# Reading mutations in a minibinder against a probable transcriptional regulator

The target is a probable DNA-binding transcriptional regulator from Pseudomonadota, or possibly one domain of it. Its binding site combines a helix, an exposed strand edge and the hydrophobic surface between them.

Target sequence: MKPHPYGLASTVLYEEGFWIIAPVSHAHEDLKLLLKSQPFIRFDRRAWAGRTIERELRAMRLRVQTSMELDSQDAIIQMVSSGLGVSIIPLSEHQVVSMTTLAVEPFGMPQKTRRVVLLEREDRPLGRLAAALANALKAHVLHDKP

Starting 70-residue binder: GAKITRVRIKAGMSIEERVEAVVDAIRRAYSDSPSAARSIAETFKEEYAAVATPEDVKPPGERELAIVQN

This is the structural model for those sequences.
């Protein structure tokens, strides 16, 4: 804990993995190889997730043939499900388990992840509002319902 | 890098305004996934309704929280 003018409370709520996704018809294939040969539907590099994916592709020296760039995870899932290409996106554990239209494979070795954390001042907590928010974020990882 | 989304509660905000400030922050934090933002916001409202007490009607003064996605 580093010193500062007042204490901060931090709570790690969940982690999401980054996944290679492809149409479910490719479920028995090495999806990392598909990244090299199939149209790549890129997450917008202006978005945080898009920047993270771009950095990791460069680190892995993995060249992709970008066919389109979208700024919505939902839109990317729809395009890949329709057979228009492959992609890389962050997904909750619930999304991974519940998807029937996609083949998925961990992206990265070890798998690249992101964390979701709440920060607030220890001496000025939001109380029940913060607790409800934390529970909603945790529930999203477990339930991901519309 | 990290994405930091702030919830700022100003003095005098009603309970509804405070709830909406959190909902707006959820939408900003999950701007990349509108379905996730909608689902999280719905769950947040349900969770808060289940635990809110009459004490929550009183404004708490200035408060701030950050959602950090690292």
């Amino acid at each position: 804990m580093k010193p500062h003018p007042y204490g901060l409370a931090s709570t790690v709520l969940y982690e999401e993995g980054f996944w290679i996704i492809a149409p479910v018809s490719h479920a028995h294939e090495d999806l990392k190889l598909l990244l090299k040969s199939q149209p790549f539907i890129r997450f917008d590099r202006r978005a945080w997730a898009g920047r993270t994916i771009e950095r990791e592709l460069r680190a892995m020296r993995l060249r992709v043939q970008t066919s389109m760039e979208l700024d919505s995870q939902d839109a990317i899932i729809q395009m890949v499900s329709s057979g228009l290409g492959v992609s890389i996106i962050p997904l909750s554990e619930h999304q991974v388990v519940s998807m029937t239209t996609l083949a998925v494979e961990p992206f990265g070795m070890p798998q690249k992840t992101r964390r979701v954390v709440l920060l607030e001042r220890e001496d000025r907590p939001l109380g029940r509002l913060a607790a409800a928010l934390a529970n909603a974020l945790k529930a999203h990882v477990l339930h991901d319902k519309p | 890098g990290a994405k930091i989304t702030r919830v700022r509660i100003k003095a005098g905000m009603s309970i509804e305004e405070r709830v909406e400030a959190v909902v707006d922050a959820i939408r900003r934090a999950y701007s990349d996934s509108p379905s996730a933002a909608r689902s999280i916001a719905e769950t947040f409202k349900e969770e808060y309704a289940a635990v809110a007490t009459p004490e929550d009607v009183k404004p708490p003064g200035e408060r701030e929280l950050a959602i950090v996605q690292n």

All structures and binding changes here were computed, and none was checked by experiment.

## Mutant 1

Changing S to Y at position 39 raised predicted affinity. S39, in the binder's second helix, had no steady contact, whereas Y39 reached the target's H140 and H143, plausibly because a large ring suits histidine packing. The mutation was kept.

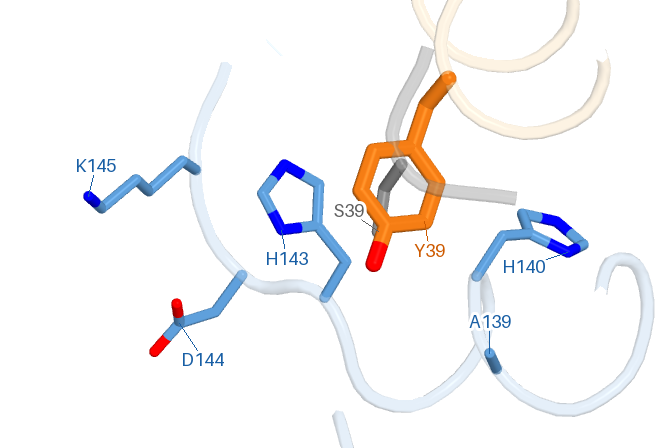
S to Y at position 39 near H140 and H143, with the old side chain gray, the new one orange and target residues blue. Dashes in these pictures mark polar contacts in a single prediction; the discussion ignores those that don't recur across predictions.

## Mutant 2

With I to D at position 40 and E to V at position 47, modelled binding fell sharply. In the second helix, I40 had rested on the target's A136, L137 and H140, and E47 on A132 and N135. No reliable complex emerged. Burying a carboxylate was the likelier problem, though neither mutation was tried alone.

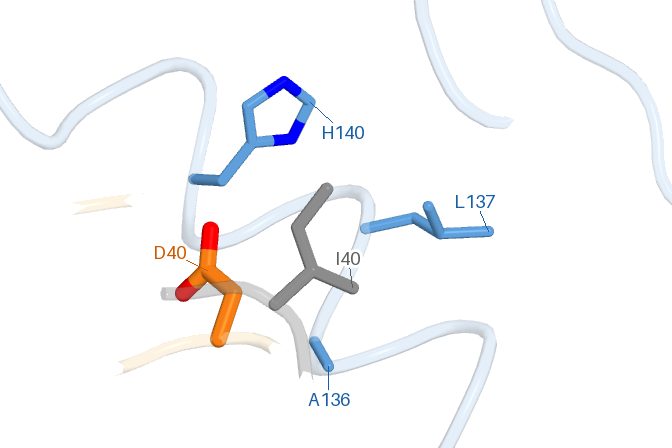
I to D at position 40, overlaid on the earlier pose beside target A136, L137 and H140.

## Mutant 3

I to K at position 26 was predicted to bind far worse. I26, in the first helix, had packed against the target's L133, and the lysine mutant could not be placed confidently. That greasy spot probably could not accommodate a charge.

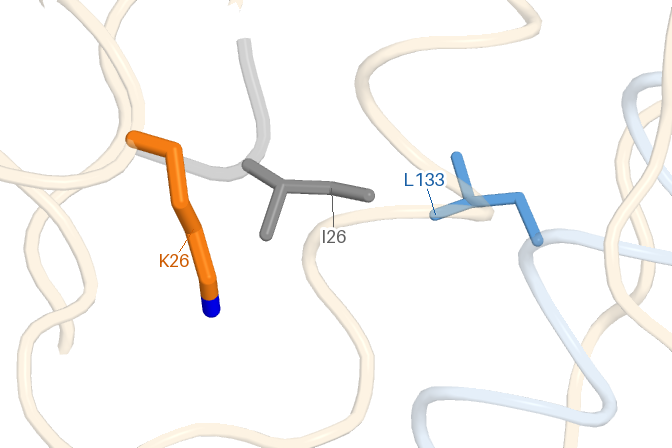
I to K at position 26, overlaid on the earlier pose beside target L133.

## Mutant 4

Y to E at position 39 lowered computed affinity. Glutamate only grazed the target's H140 and lost H143, while the binder's Y30 also left H140. Acid was apparently a poor substitute for ring packing.

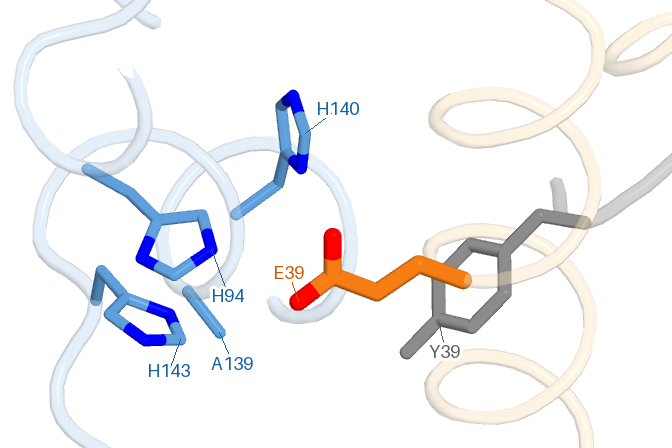
Y to E at position 39, with target H140 and H143.

## Mutant 5

A to R at position 66 plus N to Q at position 70 left predicted binding level. Both positions kept their backbone hydrogen bonds, to the target's L119 and R115 respectively. Such bonds need no particular side chain, which may explain the tolerance.

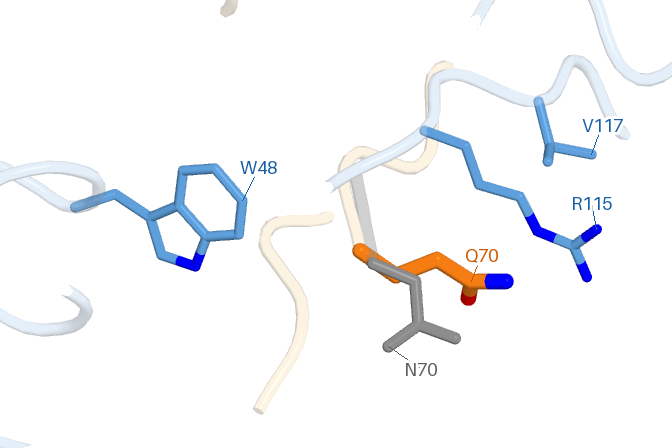
N to Q at position 70, with target W48, R115 and V117.

## Mutant 6

Y to D at position 39 with F to V at position 44 impaired modelled binding. D39 scarcely reached the target's H140. F44, in the second helix, had covered the target's L129, A132 and L133; valine gave up L129 and picked up A136. Losing either ring could have hurt.

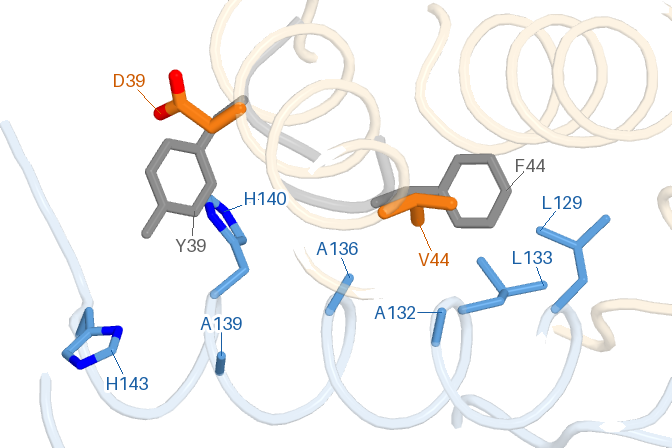
Y to D at position 39 and F to V at position 44, with target L129, L133 and H140.

## Mutant 7

I to M at position 9, P to H at position 34 and E to D at position 62 brought a large predicted loss, with no trustworthy pose. The strand residues I9 and E62 had only brushed the target's L126 and R124, and helical P34 had no steady contact. The contacts did not explain this result.

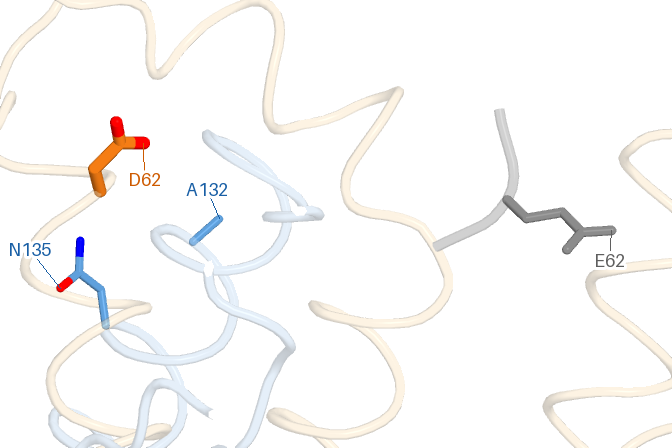
E to D at position 62, overlaid on the earlier pose, with target A132 and N135.

## Mutant 8

V to I at position 22 and T to W at position 43 were expected to bind about as well as the best design so far. Isoleucine added the target's L129 to L133, and tryptophan spread from A136 to A139 and H143. However, the binder's Y39 lost H143, so the rings may have competed for it.

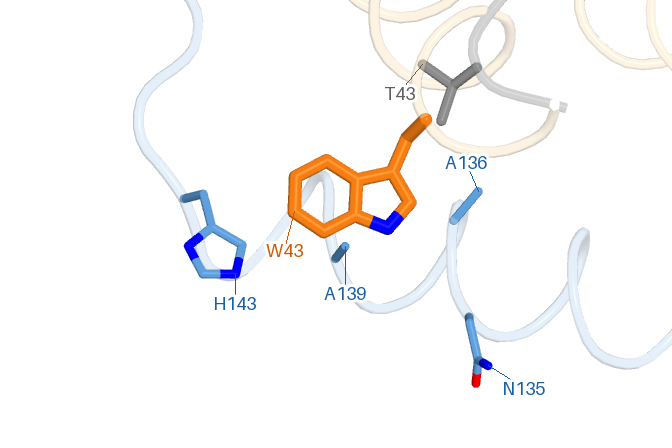
T to W at position 43, with target A136, A139 and H143.

## Mutant 9

With Y to F at position 30, computed affinity stayed the same. This first-helix residue lost its hydrogen bond to the target's Y14 but still packed on L137 and H140, suggesting that the hydroxyl was dispensable.

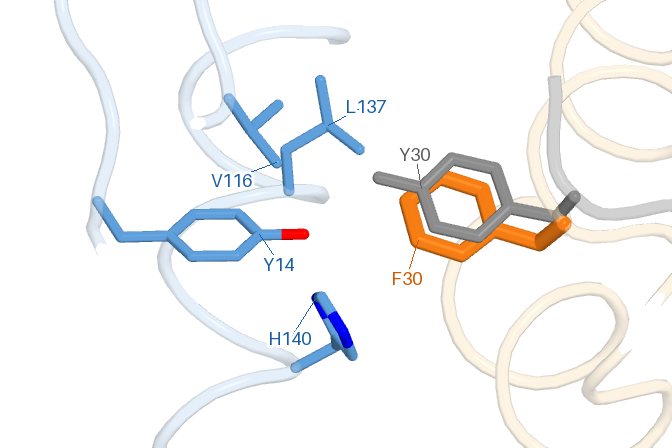
Y to F at position 30, with target Y14, L137 and H140.

## Mutant 10

I to L at position 67 and N to Q at position 70 improved predicted binding. On the binder's second strand, leucine kept the target's L118 and L133 and added L137, while Q70 retained the backbone bond to R115. Better hydrophobic filling seemed the likely cause, although it was not isolated. Both mutations were carried forward.

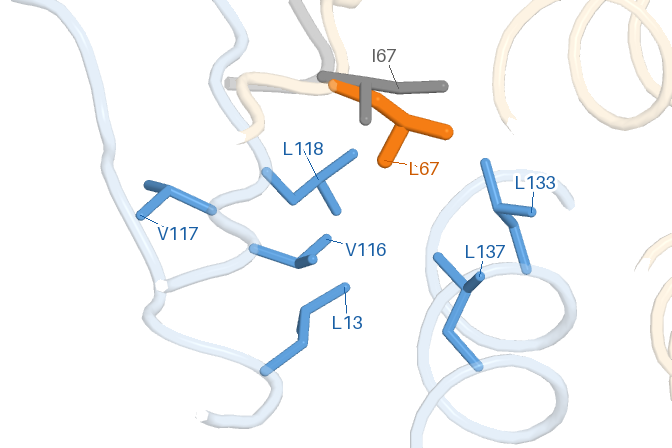
I to L at position 67, with target L118, L133 and L137.

## Mutant 11

R to L at position 63, L to I at position 65 and Q back to N at position 70 increased modelled affinity. R63 had lain against the target's R124 and L126, whereas L63 packed on L118, E120, L126 and A130. It took over much of the surface that L65 had covered, and I65 kept only L133.

The pose shifted: the binder's E64 replaced A66 as backbone partner of the target's L119, and N70 hydrogen-bonded to T113 and R115. Removing a positive charge beside an arginine may have helped, but no mutation could be credited alone. This became the best design so far.

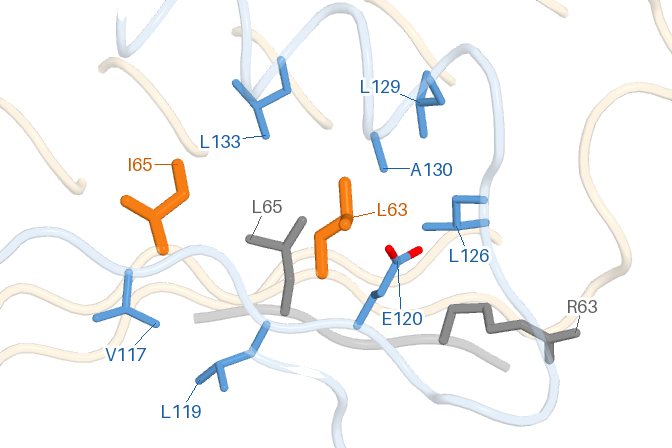
R to L at position 63 and L to I at position 65, with the old binder overlaid on the new pose near target L126, A130 and L133.

## Mutant 12

V to I at position 51 held predicted binding steady. Both second-helix residues packed on the target's R128 and hydrogen-bonded to it through their backbone, so the extra carbon seemingly added little.

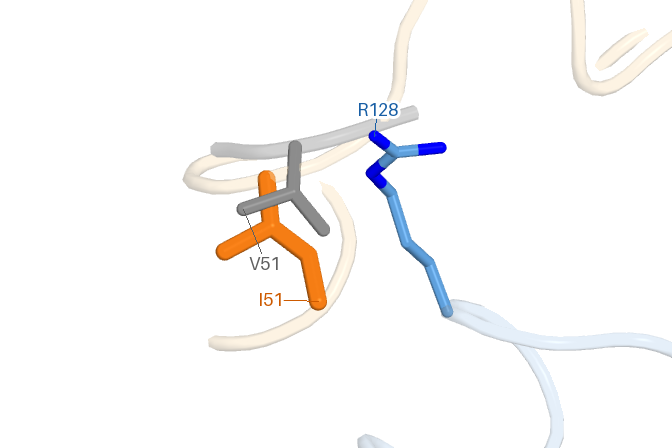
V to I at position 51, with target R128.

## Mutant 13

Y to K at position 30, Y to E at position 39 and A to V at position 66 cut computed affinity steeply. K30 traded packing on the target's L137 and H140 for a salt bridge to E16, uncomfortably near positive R114. E39 hydrogen-bonded to H140, V66 added packing on L119, and the pose moved. The new contacts probably could not repay two lost rings.

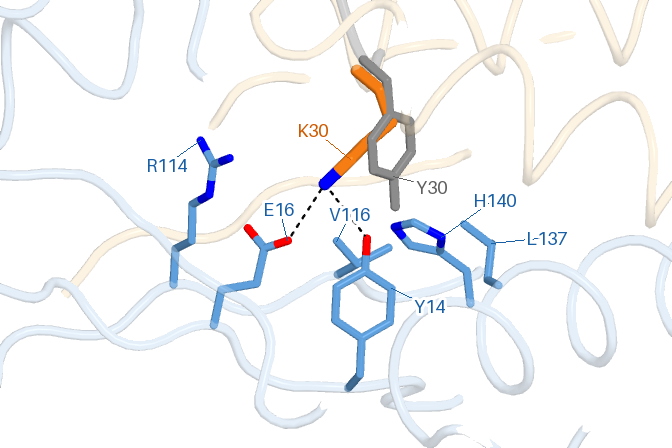
Y to K at position 30, with target E16, R114, L137 and H140.

## Mutant 14

I to N at position 40 was expected to weaken binding greatly. Packing on the target's A136, L137 and H140 gave way to one hydrogen bond with H140, involving backbone. Even an uncharged polar group seemed unsuited to this patch.

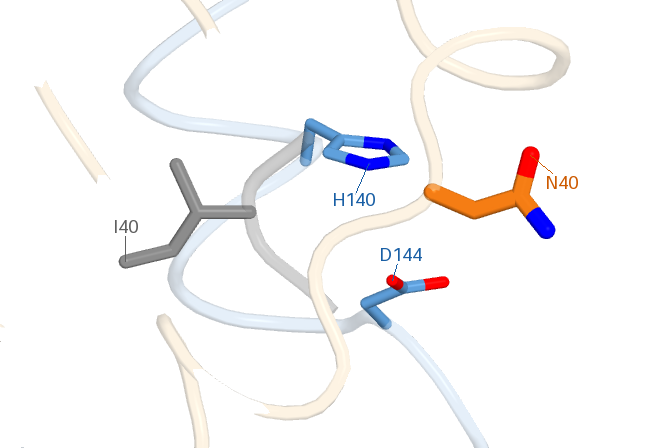
I to N at position 40, with the old binder overlaid on the new pose near target H140 and D144.

## Mutant 15

K to W at position 3, D to A at position 56 and V to W at position 68 reduced predicted affinity. Position 3 lost the target's W48, and loop position 56 lost its faint contacts with L126 and R128. Position 68 switched from the target's R115 to V117, and the binder's Q69 and N70 lost bonds to the T113 backbone. Disturbed strand pairing was one possible cause.

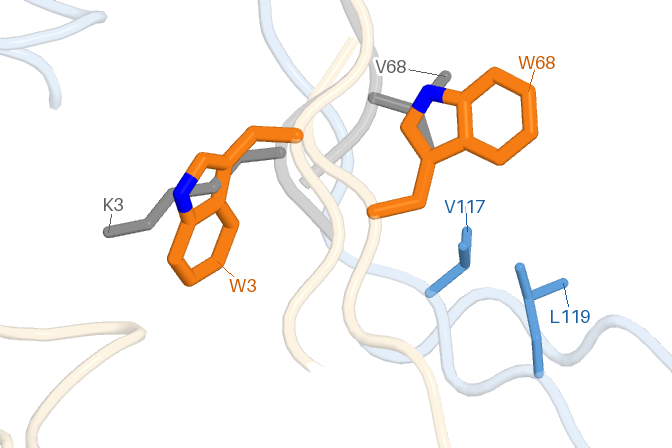
K to W at position 3 and V to W at position 68, with the old binder overlaid on the new pose near target V117 and L119.

## Mutant 16

E to Q at position 64 and V to I at position 68 left modelled binding unchanged. Both kept their backbone bonds, to the target's L119 and R115, and isoleucine also touched V117. The preserved pairing probably explained the tie.

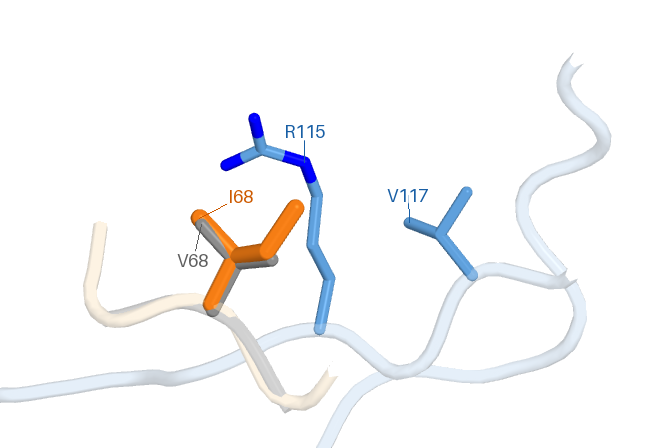
V to I at position 68, with target R115 and V117.

## Mutant 17

With Y to L at position 48 and N to A at position 70, predicted binding dropped. Leucine kept the same partners on the target helix: R128, L129 and A132. Alanine kept the backbone bond to T113 but lost the other hydrogen bonds to T113 and R115, plus packing on R114. That pointed toward position 70 without proving it.

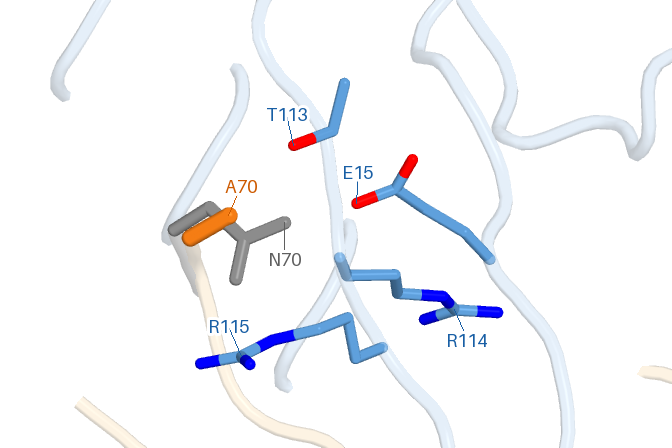
N to A at position 70, with target T113, R114 and R115.

## Mutant 18

D to N at position 32 gave about the same computed affinity. This loop residue still packed on the target's F43 and bonded to the Q73 backbone. It gained a hydrogen bond to the D71 backbone, to no evident benefit.

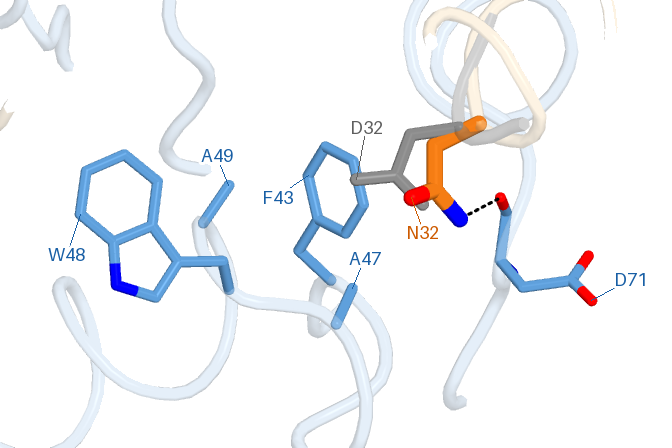
D to N at position 32, with target F43 and D71.

## Mutant 19

E to A at position 62 and E to Q at position 64 made no real difference to predicted binding. Position 62 went from packing on the target's R121 to grazing it, while Q64 maintained the pairing with L119. Neither strand glutamate appeared essential.

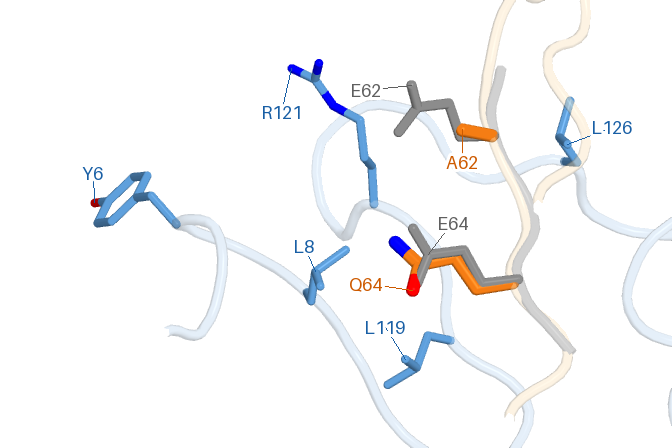
E to A at position 62 and E to Q at position 64, with target L119 and R121.

## What this target wants from a binder

The best overall was mutant 11, predicted to bind far better than the start. It carried Y39, L63, I65 and L67, with N70 restored.

Final sequence: GAKITRVRIKAGMSIEERVEAVVDAIRRAYSDSPSAARYIAETFKEEYAAVATPEDVKPPGELEIALVQN

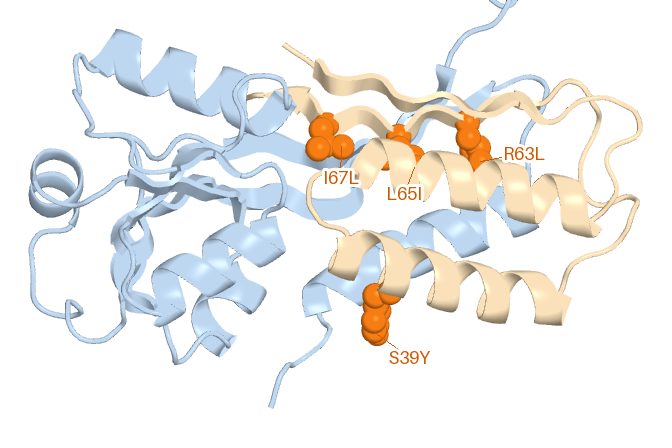
The final complex, with the target pale blue, the binder pale orange and side chains that differ from the start as orange spheres.

The predictions favored hydrophobic cover for the target helix, most clearly the binder's I26 against L133 and I40 against A136, L137 and H140. They also favored rings near the target's histidines: Y at binder position 39, and Y or F at 30. F44 belonged to the same packing surface, though it was never changed alone.

Along the target strand, the favored arrangement paired binder positions 64, 66, 68 and 70 through their backbones, with aliphatic side chains at 63, 65 and 67 and a hydrogen-bonding N at 70. Conservative swaps at 32, 51, 64 and 68 were tolerated.

The clearest things to avoid, by these predictions, were lysine at 26, polar residues at 40 and acids at 39. New hydrogen bonds or salt bridges did not rescue mutants that gave up hydrophobic packing.